User: The target is a lipid-binding hydrolase from Pontibacter.

Target sequence: MKLKYTLLLTLFLSLGFLTSCDDDDEEEIAYTATYPISGDWSVTFSIETAPGQFEPLVEHTEVLIYNTAANVPTEVWIDDEGHFWDFKVRTPININNLTFGGENLENMSYNSQVTVTDGQVFLNAVEVNNIMRDSIYFRVSFSDDEEPFGTIYHVYGHRSTGFE

Starting nanobody, numbered sequentially: EVQLQESGGGLVQAGGSLRLSCAASGSISSGFIMGWYRQAPGKQREVVAVIDVLDDIYYVDSVKGRFTISRDNAKNTVYLQMNSLKPEDTAVYYCNVNYDFSPDDIEWGKGTLVTVSS

The two are predicted to dock like this:
């Protein structure tokens, strides 16, 4: 179903480009210290049922990643906005190789711990209706899961423009 | 739409080697999961090797140490180097790509036959 939402996004962006051909099209965009890890990400939470085989649990949902108040290139907030598990965690990052993760991070949404591993942003890695988008991948697990304990959830998607 | 085609299969004596290749159309970018699977006559298709979005690799136990998966992201091609082949490795070998961590987004190649004679 990824192509359906992608097509809508591309059409919207195409119209935007046509209407924004004025003197201000080239104004600088101010990025946080945590870009390109920070962003609004459209993702699917999945479980691996066999090597390389996945079953989606929640599709086409948002995860927000943004700078902390310090705005430093070494940490971000990761926030699922309650769409999957209701977690918000301060997460170490490495902006030089676009990786992120941490073990037993304090969940700010409620009293629990969240482990984020193998986080990676891939620049311009997927094509969506003729527009290249950044993609993101990470694994997440929760101290308050149920049996079978220790379930690893795989999170994969691309940078959102709001119509995905 | 992505199209996958395997090559490099054939007849080989036990103890020999083969290198399989699977080329995808140029519309695949990096970050996808790619794998090799095989199906012997009358059996279910089984995983052989998988390379994930981070280039981490899984092998089924029966091929560990004998088979090596690799890929060239610039060419959208995955390879399977098969050494020390055994008659039990005889099968049609398939590659696949998984775009979206979902069974509905898996594309399969048409397969290439590997026959290992004793």
């Amino acid at each position: 179903m990824k192509l359906k939402y992608t097509l809508l996004l591309t059409l919207f962006l195409s119209l935007g480009f046509l209407t924004s051909c004025d003197d201000d099209d080239e104004e600088e965009i101010a990025y946080t210290a945590t870009y390109p890890i920070s962003g609004d990400w459209s993702v699917t939470f999945s479980i691996e049922t066999a090597p390389g085989q996945f079953e989606p649990l929640v599709e086409h949902t948002e995860v927000l990643i943004y700078n902390t108040a310090a705005n430093v290139p070494t940490e971000v907030w990761i926030d699922d906005e309650g769409h999957f598990w209701d977690f918000k965690v301060r997460t170490p990052i490495n902006i030089n190789n676009l990786t992120f993760g941490g073990e037993n991070l304090e969940n700010m949404s409620y009293n629990s711990q969240v482990t984020v591993t193998d986080g990676q942003v891939f620049l311009n890695a997927v094509e969506v209706n003729n527009i290249m988008r950044d993609s993101i991948y990470f694994r997440v697990s929760f101290s308050d899961d149920e049996e079978p304990f220790g379930t690893i959830y795989h999170v994969y998607g691309h940078r959102s423009t709001g119509f995905e | 739409e992505v199209q996958l085609q395997e090559s490099g299969g054939g007849l080989v004596q036990a103890g020999g080697s083969l290198r399989l290749s699977c080329a995808a159309s140029g519309s695949i970018s990096s970050g996808f999961i790619m794998g090799w699977y095989r199906q012997a006559p009358g059996k279910q298709r089984e995983v052989v090797a998988v390379i994930d979005v981070l280039d981490d690799i899984y092998y089924v136990d029966s091929v560990k140490g004998r088979f090596t998966i690799s890929r060239d992201n610039a060419k959208n091609t995955v390879y399977l180097q098969m050494n020390s082949l055994k008659p039990e490795d005889t099968a049609v070998y398939y590659c696949n790509v998984n775009y979206d961590f979902s069974p509905d987004d898996i594309e399969w190649g048409k397969g290439t036959l590997v026959t290992v004679s004793s």

Advisor: All structures and outcomes here are model predictions, untested by experiment.

User: With valine in place of Ile33 and arginine in place of Asp56, does the binder become less sticky?

Advisor: No, it is predicted to become stickier, and both substitutions are kept. In CDR1, Val33 preserves the contact with target Phe54. In CDR2, Asp56 only grazed target Arg139, whereas arginine forms a salt bridge with target Asp118 and a hydrogen bond to Tyr137. These plausibly outweigh repulsion from Arg139.

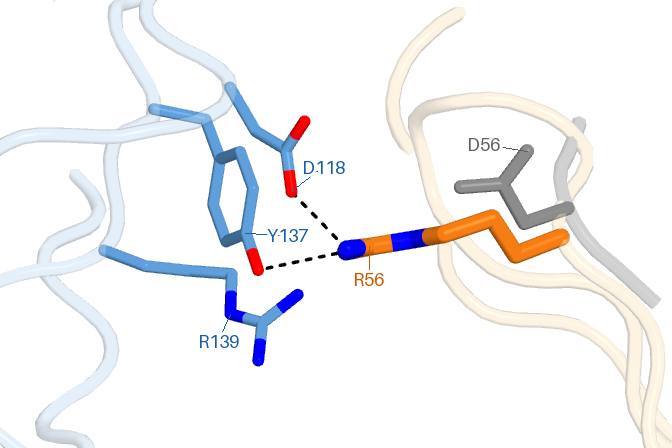
Arginine in place of Asp56 near target Asp118, Tyr137 and Arg139, with the old side chain gray, the new orange and target residues blue. Dashes in these pictures mark polar contacts in a single prediction; the discussion ignores those that don't recur across predictions.

User: Would phenylalanine in place of Ser30, tyrosine in place of Val33 and methionine in place of Pro103 bind better or worse than the best design so far?

Advisor: Far worse, the model predicts. Phe30, like serine, hardly reaches the target, and Met103 loses proline's light contacts. Tyr33 meets target Gly52 as well as Phe54, so the contacts leave the large drop unexplained.

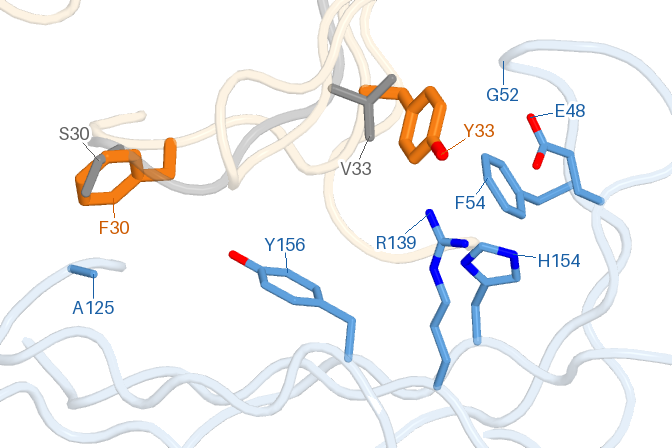
Tyrosine in place of Val33 and phenylalanine in place of Ser30, near target Gly52, Phe54 and Ala125.

User: Is complex formation favoured or disfavoured by isoleucine in place of Val33 and glycine in place of Phe101?

Advisor: Strongly disfavoured, as modelled. In CDR3, Phe101 nestled among target Phe54, Tyr137, His154 and Tyr156, its backbone hydrogen-bonded to Ser46. Glycine gives this up and the binder shifts. New contacts, including Ile33 with target Tyr156, apparently cannot compensate.

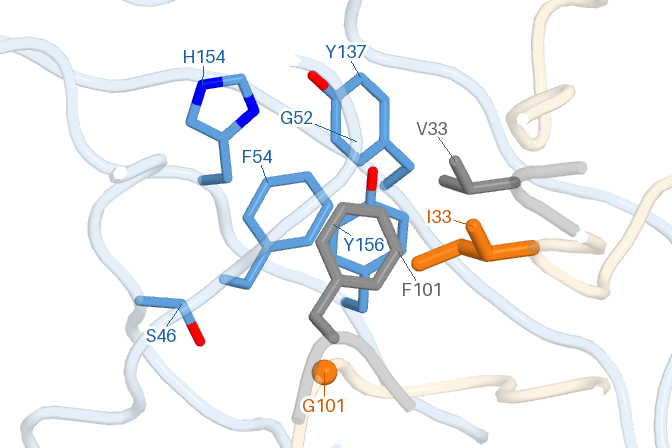
Glycine in place of Phe101 and isoleucine in place of Val33, near target Ser46, Phe54 and Tyr156.

User: Does phenylalanine in place of Ser27, with isoleucine in place of Phe101, make the binder less sticky?

Advisor: Yes, much less, by prediction. Neither residue at binder position 27 engages the target steadily. The likelier cause is Ile101, which retains target Phe54 and Tyr156 but loses Tyr137, His154 and the bond to Ser46.

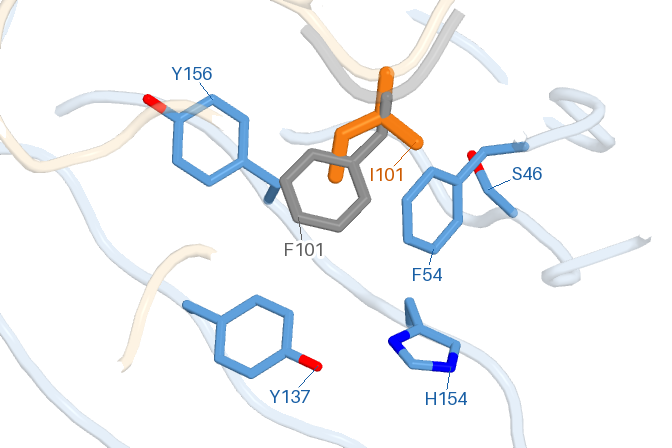
Isoleucine in place of Phe101, near target Phe54, Tyr137, His154 and Tyr156.

User: Would a mutant with glycine in place of Ser30 and asparagine in place of Ser102 bind better or worse?

Advisor: It is expected to bind better, and becomes the best design so far. Ser30 only skimmed the surface, while the Gly30 backbone hydrogen-bonds to target Tyr156 and the Ala125 backbone. Glycine's flexibility may let CDR1 settle closer. Asn102 makes only glancing contacts, as serine did.

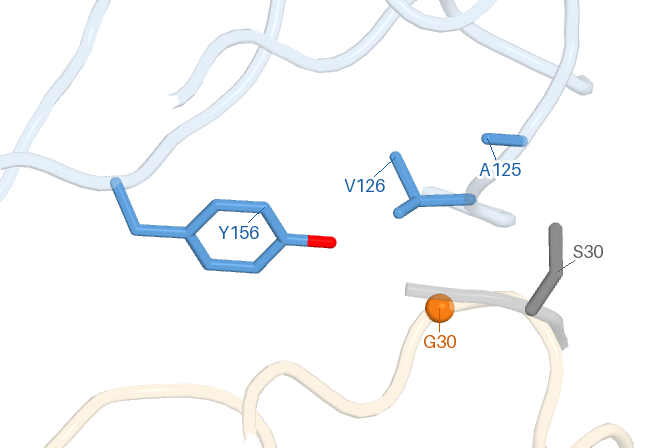
Glycine in place of Ser30 near target Ala125 and Tyr156, with the old binder overlaid on the new pose.

User: Is the complex favoured or disfavoured by leucine in place of Val53 and glycine in place of Phe101?

Advisor: Disfavoured, in the prediction. Leu53 covers target Phe122, Tyr137 and Tyr156 just as valine did. Gly101 surrenders the ring's broad contact, including target Phe54, His154 and Tyr156, and binder Ser29 loses its hydrogen bond to target Ala125.

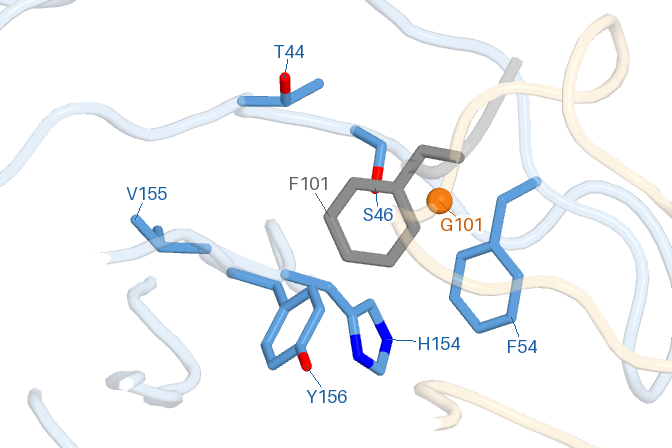
Glycine in place of Phe101, near target Thr44, Phe54, His154 and Tyr156.

User: With phenylalanine in place of Ser29 and glycine in place of Phe101, is the binder less sticky?

Advisor: Yes, its computed binding is far weaker. Phe29 lacks the hydroxyl for serine's bond to the target Ala125 backbone, and Gly101 merely brushes target Tyr156. Hydrogen bonds from binder Gly30 and Arg56 also disappear, suggesting that all three loops loosen.

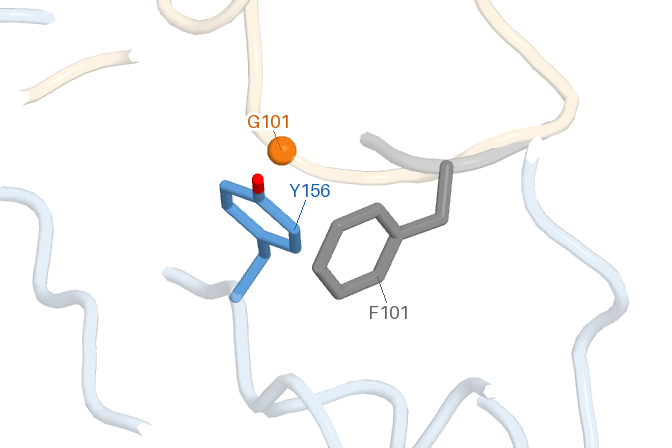
Glycine in place of Phe101 near target Tyr156, with the old binder overlaid on the new pose.

User: Would alanine in place of Gly31 and leucine in place of Val53 bind better or worse?

Advisor: Neither; predicted binding is about the same, so they are not kept. Ala31 loses only a faint contact with target Tyr156. Leu53 again matches valine's aromatic partners, so that patch seems to accept either.

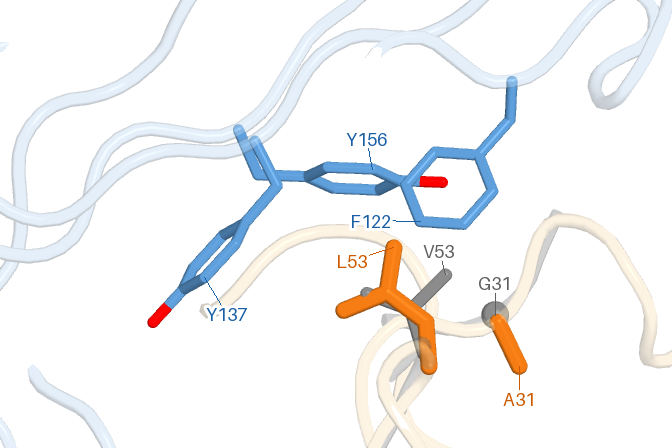
Leucine in place of Val53 and alanine in place of Gly31, near target Phe122, Tyr137 and Tyr156.

User: Do phenylalanine in place of Ser29, aspartate in place of Asn98 and valine in place of Pro103 favour or disfavour the complex?

Advisor: They favour it in the model, and all carry forward. Pro103 rested against target Pro56; valine, which has the amide hydrogen proline lacks, bonds backbone to backbone with target Phe54. Phe29 trades serine's bond for contact with target Met132, while Asp98 just reaches target Phe54. Binder Gly30 loses its hydrogen bonds, but Tyr37 and Phe101 gain bonds to target Pro51 and Ser46. No substitution can be credited alone.

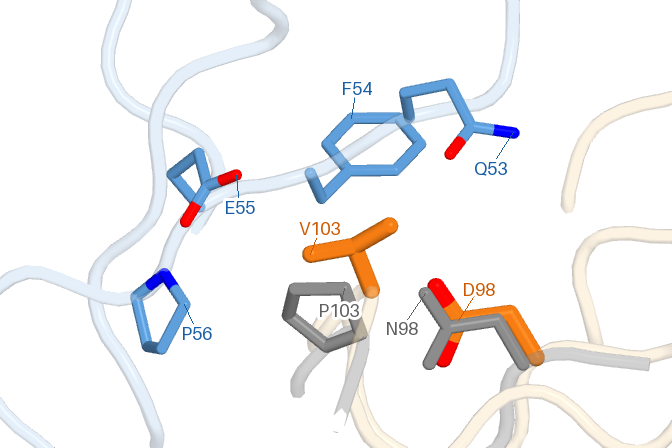
Valine in place of Pro103 and aspartate in place of Asn98, near target Gln53, Phe54 and Pro56.

User: Is the binder less sticky with aspartate in place of Phe29 and methionine in place of both Asp98 and Val103?

Advisor: Yes, it is predicted to be far less sticky. The binder shifts, with Asp29 against target Ala125 and both methionines scarcely engaged. Binder positions 37, 101 and 103 lose their hydrogen bonds, probably costing more than the bond Gly30 recovers.

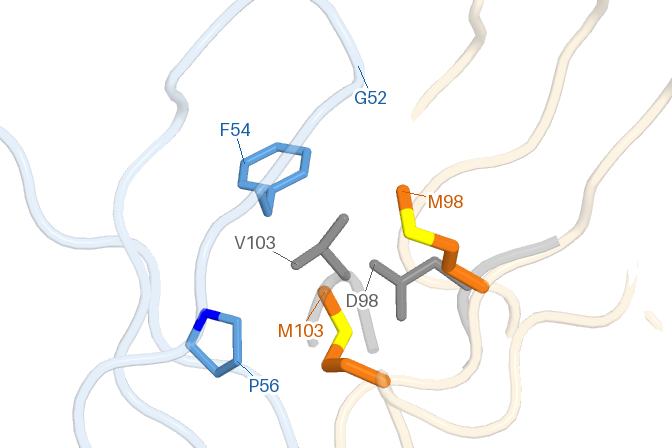
Methionine in place of Val103 and Asp98 near target Gly52, Phe54 and Pro56, with the old binder overlaid on the new pose.

User: Would tryptophan in place of Phe101 and serine in place of Asn102 bind better or worse?

Advisor: Far worse, as computed. Tryptophan reaches the same aromatic residues but loses the backbone bond to target Ser46, perhaps through its bulk. The shorter Ser102 stays against target Pro56 but lacks asparagine's hydrogen bond to Glu59.

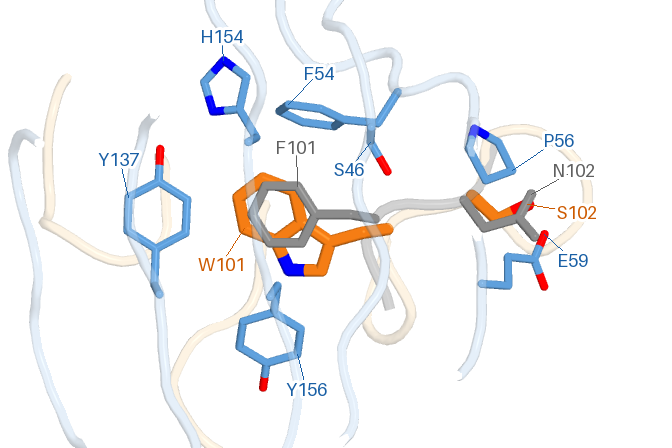
Tryptophan in place of Phe101 and serine in place of Asn102, near target Ser46, Phe54 and Glu59.

User: Is complex formation favoured or disfavoured by alanine in place of Gly31 and glycine in place of Phe101?

Advisor: Favoured, by prediction, making this mutant the best design so far. The ring's contacts go, as do both positions' backbone bonds. However, binder Phe29 now lies against target Phe122 and Ala125, and Gly30 regains its bond to that alanine. This resettling of CDR1 may explain why Gly101 is accepted here, unlike in earlier mutants.

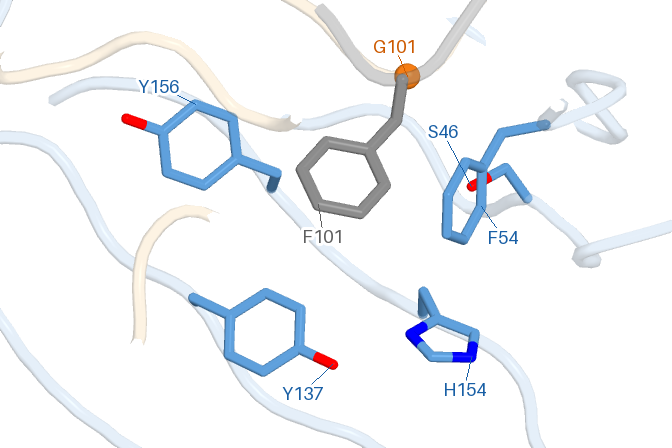
Glycine in place of Phe101, near target Ser46, Phe54, Tyr137 and Tyr156.

User: Does stickiness fall with leucine in place of Arg56, glutamate in place of Tyr58 and threonine in place of Asn102?

Advisor: Yes, sharply, in the model. Leu56 cannot make arginine's bonds to target Asp118 and Tyr137, and Glu58 brings a like charge near target Glu48. Thr102 touches target Glu59 without hydrogen-bonding, and binder Val103 loses its backbone bond. Any of these could contribute.

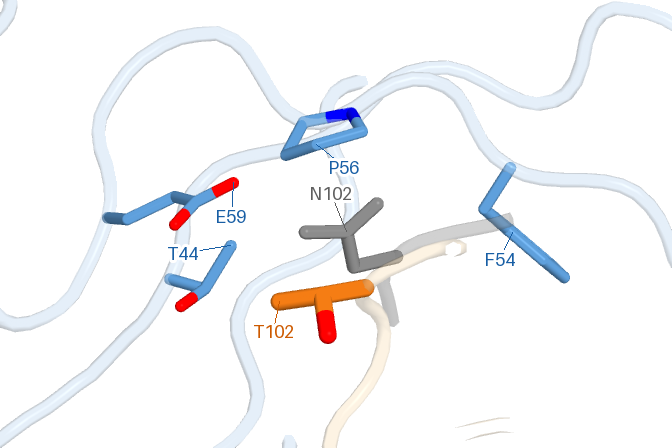
Threonine in place of Asn102, near target Phe54, Pro56 and Glu59.

User: Would phenylalanine in place of Ser27 and threonine in place of Phe29 bind better or worse?

Advisor: Neither; expected binding is about equal, and the best design so far stands. Thr29 gives up the ring's hold on target Phe122 and Ala125, while Phe27 finds target Met132, possibly an even trade.

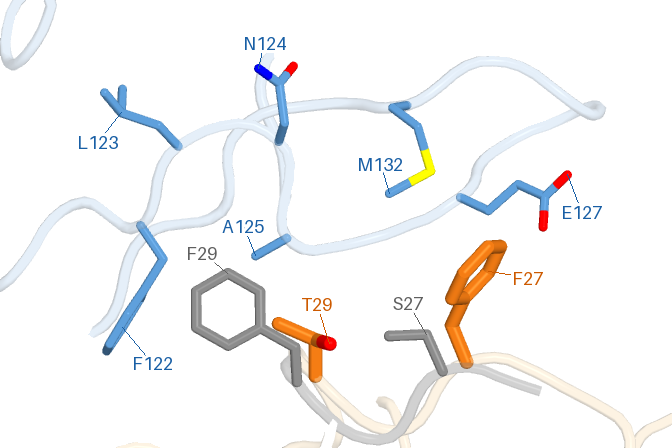
Threonine in place of Phe29 and phenylalanine in place of Ser27, near target Phe122, Ala125 and Met132.

User: Do methionine in place of Val53, tryptophan in place of Gly101 and tyrosine in place of Asn102 favour or disfavour the complex?

Advisor: They are predicted to disfavour it heavily. Met53 loses target Tyr156, Trp101 lands on target Val126 and Val128, and Tyr102 abandons target Pro56 and Glu59. The binder changes position, suggesting that the added bulk fits poorly.

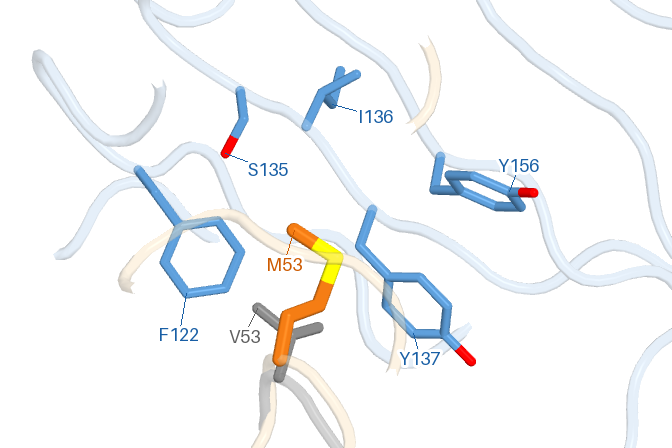
Methionine in place of Val53, near target Phe122, Tyr137 and Tyr156.

User: Which design is best overall?

Advisor: The one carrying Phe29, Gly30, Ala31, Val33, Arg56, Asp98, Gly101, Asn102 and Val103. It is predicted to bind far better than the start, with a confidently modelled interface.

Final sequence: EVQLQESGGGLVQAGGSLRLSCAASGSIFGAFVMGWYRQAPGKQREVVAVIDVLDRIYYVDSVKGRFTISRDNAKNTVYLQMNSLKPEDTAVYYCNVDYDGNVDDIEWGKGTLVTVSS

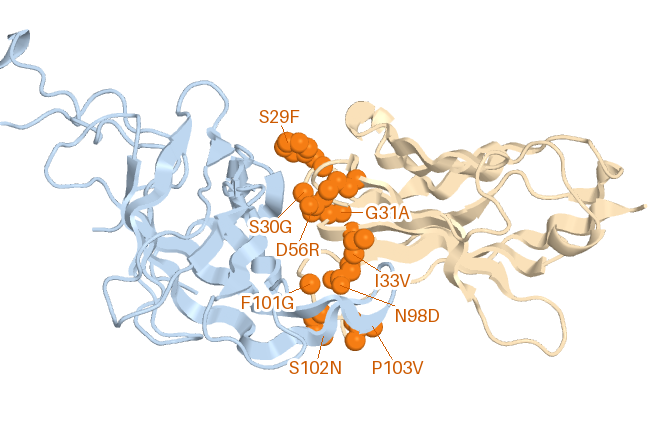
The final complex, with the target pale blue, the binder pale orange and side chains that differ from the start as orange spheres.

User: What does this target want from a binder?

Advisor: The predictions favour hydrophobic side chains at binder positions 29, 32, 33, 53 and 54, covering target Phe54, Phe122, Tyr137 and Tyr156. Around these, they favour binder Arg56 facing target Asp118 and binder Asn102 facing target Glu59. Binder Gly30 and Val103 supply backbone bonds to target Ala125 and Phe54.

Binder position 101 depends on context: mutants replacing phenylalanine fare worse, except with glycine alongside Ala31 once Phe29, Asp98 and Val103 are present. Although substitutions always come in groups, the predictions argue against tryptophan at 101, methionine at 103, an acid near target Glu48, and losing the polar bonds of binder positions 56 and 102.